Scientist: The target is MESH1, a metazoan guanosine-3',5'-bis(diphosphate) 3'-pyrophosphohydrolase: MGSEAAQLLEAADFAARKHRQQRRKDPEGTPYINHPIGVARILTHEAGITDIVVLQAALLHDTVEDTDTTLDEVELHFGAQVRRLVEEVTDDKTLPKLERKRLQVEQAPHSSPGAKLVKLADKLYNLRDLNRCTPEGWSEHRVQEYFEWAAQVVKGLQGTNRQLEEALKHLFKQRGLTI

The starting minibinder is: MLSKEEIKKKILDKIEEKFNAYPFSNDFFKKLYKRLKKLKKNYKKLSAKGFKRQLDFNYYFDDDPELIELFEKLR

Folding the sequences together gives this model.
């Protein structure tokens, strides 16, 4: 079991290796690892989260979805609790993208408290990133639609963390949306 | 060889199939479907550029290689 600092570094190192060739969709092609690190940082620095299982799940939350990582591999390295959270926040990529987006909305209220925390931080990171820099090929209308969809997801996550929810509410208000 | 009009219809029919493949009740997705239905009624009046602009929610369908190919053929 090692120290919590060692546990965080183990998850970050694993995620960095898995995402090593993956890039964000911004025009500069930012290394993808910045996203899971940023999500975990939001949880610690803005939401006050110290639960190592939640923080490791945040660092790993896109590894199964975006890489050849399996849930069994996550469990082997990080244990069953982390595996369960990663599973809750991983889309089923055998489904069409439209259905995956629909399921995120439908499943949000049924998520465990730890999964709700990861989902809130993930949406907060992504919405801030959209405000900072529009993805390559996206119109302003596409950005607005993403905010509208994200608002539907976040509505199902309310009651979880005041700090994250207030930050998200502020972003939605700037775009004419109420949650 | 398909005309521009036939390509637009094919795109719209395939997108409608995706909406109908799984149930949805959320207002956001109902709004997207209403936009699709309006476009199905009016696509013949649109240029290729106007059609692509009206269908600016194709983000949800960029995982379908056949649709991607149809969009590339529409100019």

Where do they meet?

Colleague: On a helical target surface spanning K97 to V105 and H141 to Q152, flanked by loop residues P96 and W138. The binder has 75 residues, so higher numbers always mean the target. All structures and binding changes here are computed predictions, not measurements.

Scientist: What do F19Y, D56S and F57A do in the first round?

Colleague: They are predicted to diminish binding sharply, and the variant cannot be placed reliably. In the starting design, F19 rests on target L98, D56 hydrogen-bonds to S139 and F57 grazes E145. The individual effects cannot be separated.

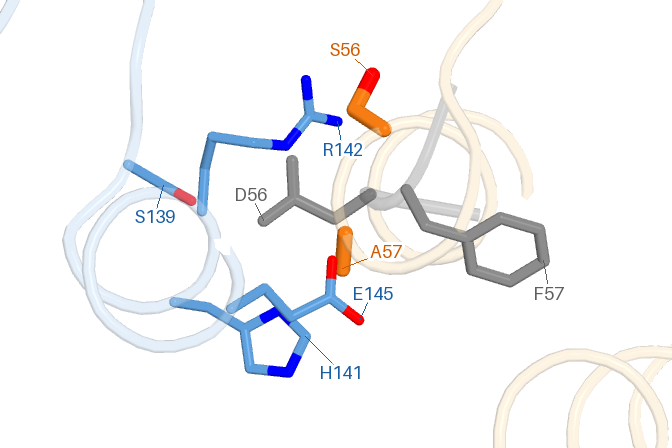
D56S and F57A near S139, H141, R142 and E145, with old side chains gray, new ones orange and target residues blue. Here and below, any dashes link polar atoms that lie close in one sampled model; the text follows the consensus of the predictions, so the two can differ.

Scientist: And F28E, N58D and Y59H?

Colleague: Expect a much weaker binder, again with uncertain placement. N58 only brushes R142, but F28 covers E148 and W149, and Y59 lies against K97, K101, W138 and R142. Swapping a ring for a negative charge beside E148 is probably unfavorable.

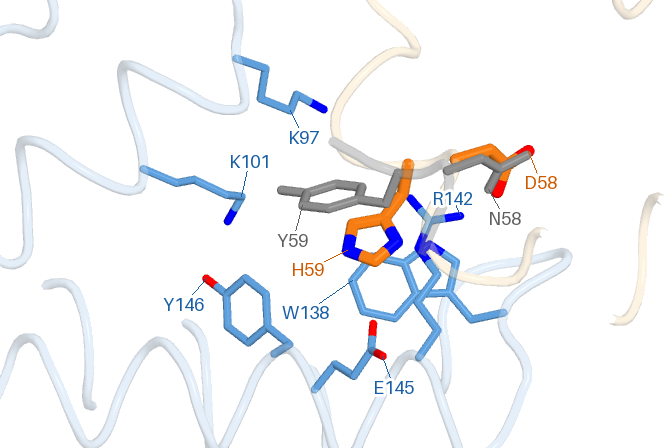
Y59H and N58D with target K97, K101, W138 and R142.

Scientist: What about S25R with D62Q?

Colleague: That pair is predicted to diminish binding greatly. Neutral Q62 gives up the salt bridge to K97, R25 finds no lasting partner, and hydrogen bonds from P23, D56 and Y59 disappear. The lost charge pairing may contribute.

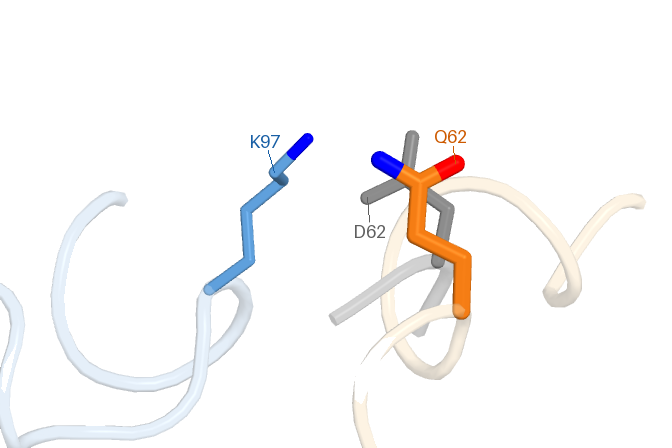
D62Q beside target K97.

Scientist: Next come K18I, K49E and K73Q.

Colleague: These are predicted to boost binding, and all three carry forward into the current lead. In the binder's first helix, K18 hardly reaches L98, whereas I18 nestles against it, a natural hydrophobic match. Y60 gains a backbone hydrogen bond with L98, though F29 loses W149. Positions 49 and 73 stay off the interface, so I18 is the likeliest contributor, but it is not tested alone.

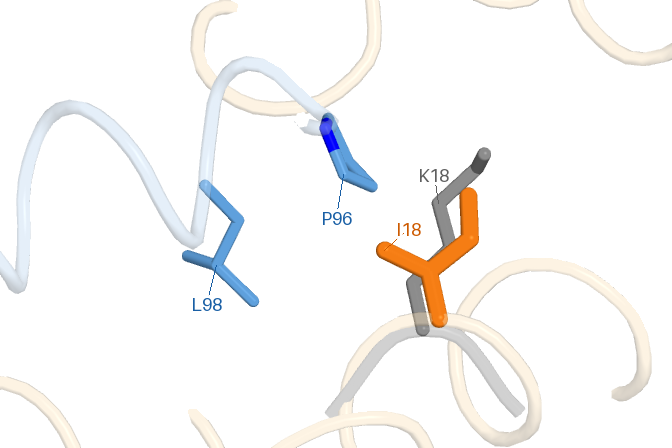
K18I with target P96 and L98.

Scientist: How do F24K and N26Q fare on that lead?

Colleague: The expected result is a far weaker binder. In this binder loop, K24 loses phenylalanine's contact with R102, plausibly because both are now positive. The longer Q26 abandons the hydrogen bond to Q152 for the backbone of R102, and P23 loses its own bond to R102.

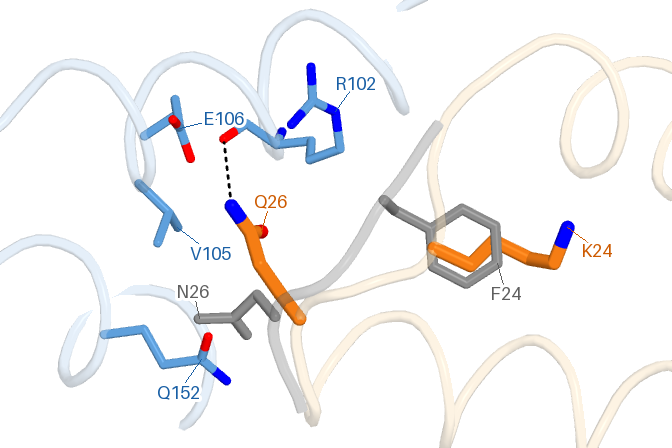
N26Q and F24K among target R102, V105 and Q152.

Scientist: Suppose we take F19I and Y22Q.

Colleague: Together they are predicted to diminish binding heavily, leaving no trustworthy arrangement. They remove the rings lying on L98 and on P96 and E99, surfaces that smaller side chains may cover poorly.

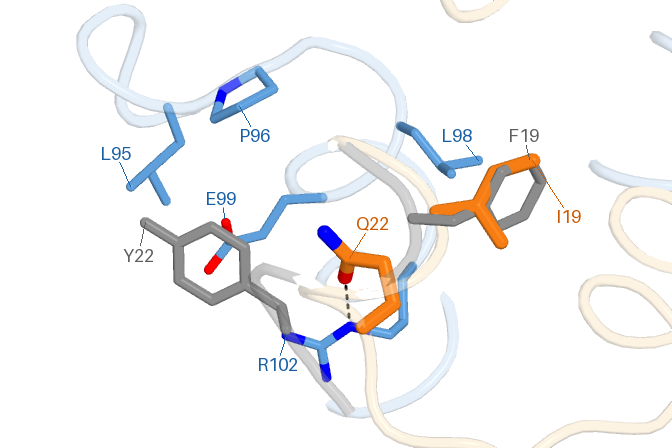
Y22Q and F19I near target P96, L98 and E99.

Scientist: And Y22V with F57H?

Colleague: A much weaker binder is expected. V22 touches E99 and R102 but no longer P96, while H57 adds a hydrogen bond to E145. Tyrosine's cover over the proline may be worth more than that bond.

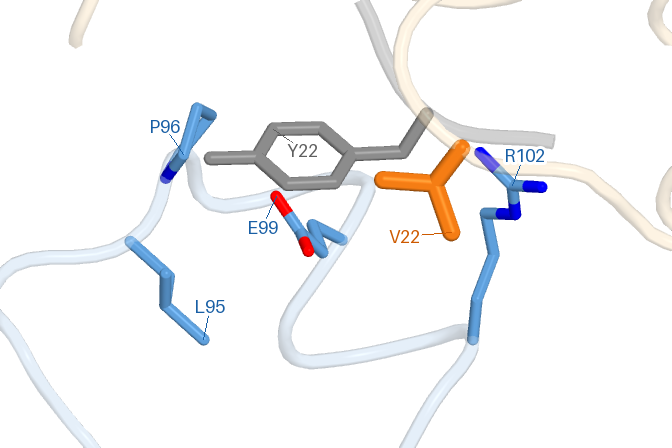
Y22V with target P96, E99 and R102.

Scientist: What happens with P23R, F29V and D56K?

Colleague: They are predicted to diminish binding severely, with no dependable bound structure. In the lead, P23's backbone bonds to R102, F29 sits against L98, K101 and R102, and D56 pairs with R142. The replacements shrink a central hydrophobic group and bring positive charges toward arginines, and either could hurt.

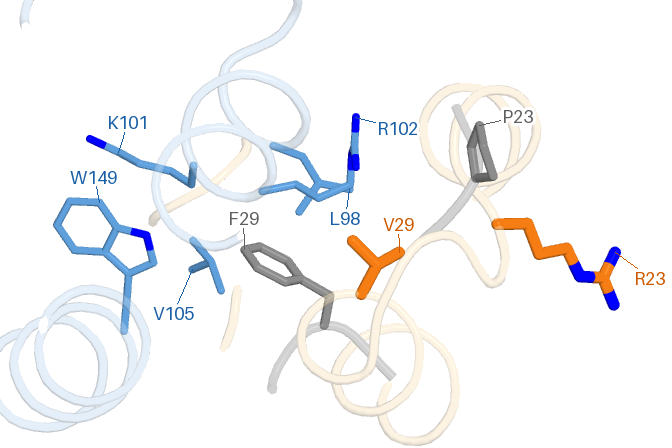
F29V and P23R near target L98, K101 and R102.

Scientist: How about Y22N and Y60D?

Colleague: This variant is expected to be a far weaker binder. N22 hydrogen-bonds to E99 but leaves P96. D60 forms salt bridges with K101 and R142, yet loses L98 and sits near negative E145. The new polar contacts apparently cannot make up for the rings.

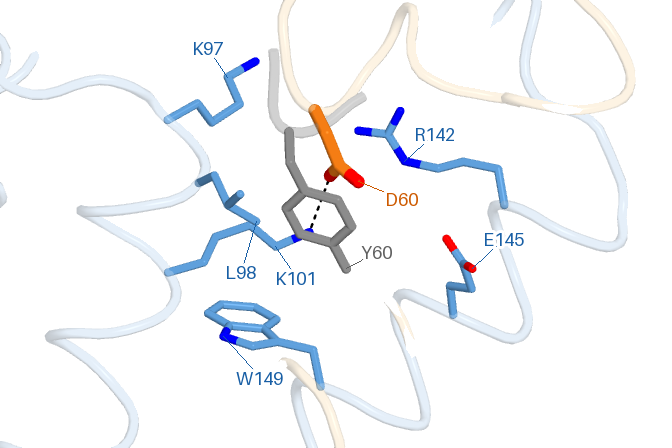
Y60D among target L98, K101, R142 and E145.

Scientist: The next round has F28A and K31D.

Colleague: Those are predicted to diminish binding substantially. Both positions, in the binder's second helix, lose touch with the target: F28's contact with E148 and W149 goes, as does K31's salt bridge to E148. Alanine is probably too short, and aspartate has the wrong charge for glutamate.

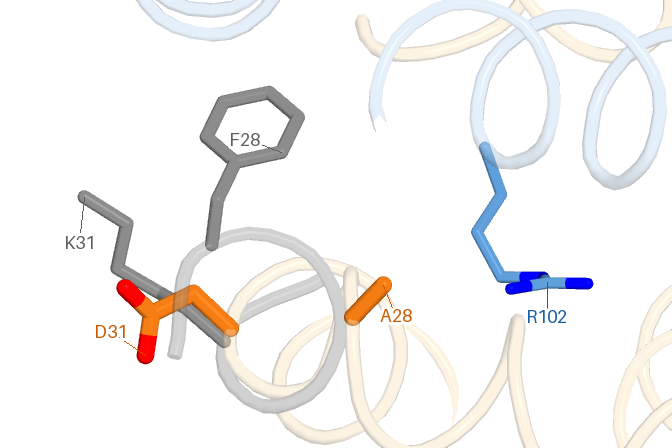
F28A and K31D overlaid on the earlier binder, with target R102.

Scientist: What of F19Y with N58E?

Colleague: That combination is expected to be a stronger binder, and it becomes the current lead. Y19 keeps the contact with L98. Where N58 skims R142, E58 makes a backbone hydrogen bond to K97. I18 also reaches P96, and Y60 trades its backbone bond with L98 for a hydrogen bond to E145. Neither replacement is isolated, but F19Y's first-round result now looks more attributable to its companions.

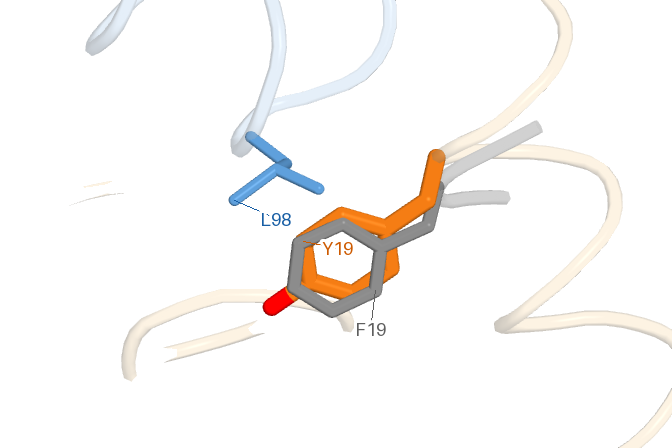
F19Y against target L98.

Scientist: And N26E, F28Y and K31D?

Colleague: They are predicted to diminish binding markedly. E26 lets go of Q152. Y28 keeps W149 but shifts from E145 and E148 toward R102 and V105. D31 bonds to H141, but loses the E148 bridge and faces like-charged E145. Y19 also leaves L98, suggesting a wider rearrangement.

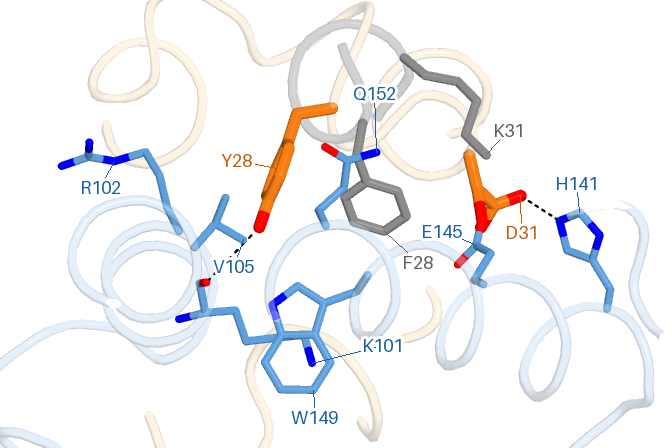
F28Y and K31D near target R102, V105, H141, E145 and W149.

Scientist: Then Y19F, Y22H and Y60N?

Colleague: The prediction is a much weaker binder. F19 still meets L98. H22 bonds to E99 but loses P96, and N60 bonds to K101 instead of E145. Contacts from D56 to R142, E58 to K97 and Y59 to W138 vanish too. Since earlier leads carry F19, suspicion falls on positions 22 and 60.

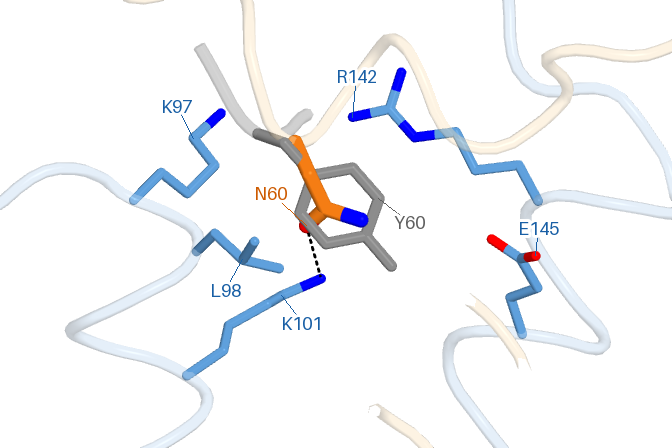
Y60N with target L98, K101 and E145.

Scientist: What do K8A and G50F do?

Colleague: They are predicted to diminish binding by a wide margin. Neither position contacts the target before or after, so direct contacts don't explain it. I18 and Y19 slip off L98, and N26 loses Q152. Perhaps a bulky ring replacing glycine in the third helix disturbs the binder's fold.

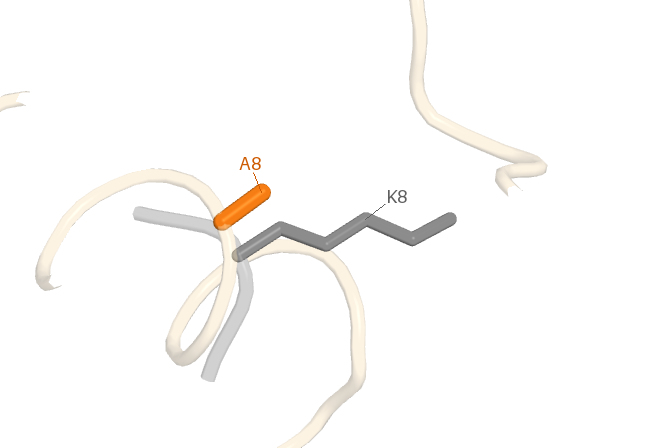
K8A overlaid on the earlier binder, with no target residue nearby.

Scientist: How does the set Y22N, N26T and Y60N turn out?

Colleague: It is expected to be a far weaker binder, and its position on the target is unresolved. It alters the side chains meeting P96, Q152 and L98 at once. Losing both tyrosines fits the earlier pattern, though T26 may add to it.

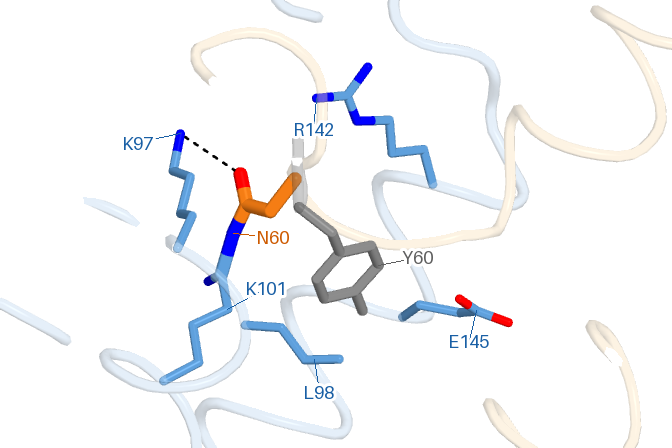
Y60N near target K97, L98, K101 and E145.

Scientist: What about Y19D and F29Y?

Colleague: These are predicted to diminish binding steeply. D19 loses L98, a poor partner for a charge, and I18 leaves it too. Y29 hydrogen-bonds to L98's backbone but gives up K101 and W149, so the added hydroxyl may displace the ring.

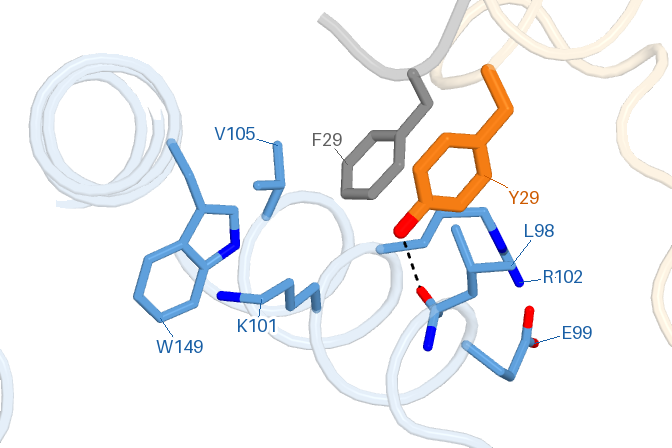
F29Y among target L98, K101, R102 and W149.

Scientist: And Y19R, F24R and D62E?

Colleague: Expect a much weaker binder, with no credible docking. Arginines replace the ring on L98 and the ring grazing R102, on an already positive stretch of target. E62 keeps the charge that pairs with K97, so the arginines seem likelier causes.

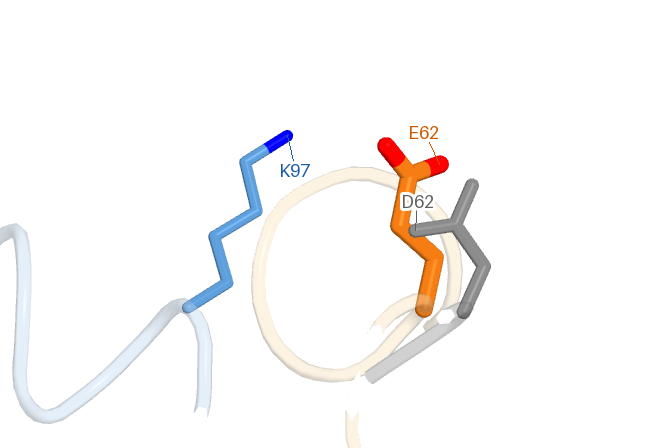
D62E next to target K97.

Scientist: Which design is best overall?

Colleague: The one carrying K18I, F19Y, K49E, N58E and K73Q. It is expected to be a stronger binder than the start, with a confidently modelled interface: MLSKEEIKKKILDKIEEIYNAYPFSNDFFKKLYKRLKKLKKNYKKLSAEGFKRQLDFEYYFDDDPELIELFEQLR

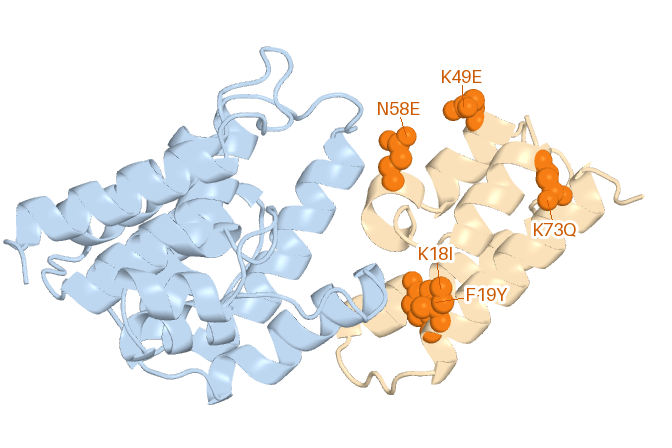
The final complex, target pale blue and binder pale orange, with changed side chains as orange spheres.

Scientist: So what does this target want from a binder?

Colleague: The predictions favor hydrophobic cover around target L98 and P96: isoleucine at binder position 18, an aromatic at 19, tyrosine at 22 and 60, and F61. They favor F28 and F29 against W149, and Y59 among K101, W138 and R142.

Around that core, they favor matched charges: D62 and D63 toward K97 and R100, D56 toward R142, and K31 and R35 toward E148 and E145. Hydrogen bonds from N26 to Q152, and from the backbones of P23 and E58 to R102 and K97, complete the interface.

They disfavor trading rings for small or charged side chains, even when new polar bonds form, as well as reversing those charges and possibly adding bulk at G50. Because replacements always come in groups, each single-position preference remains an inference.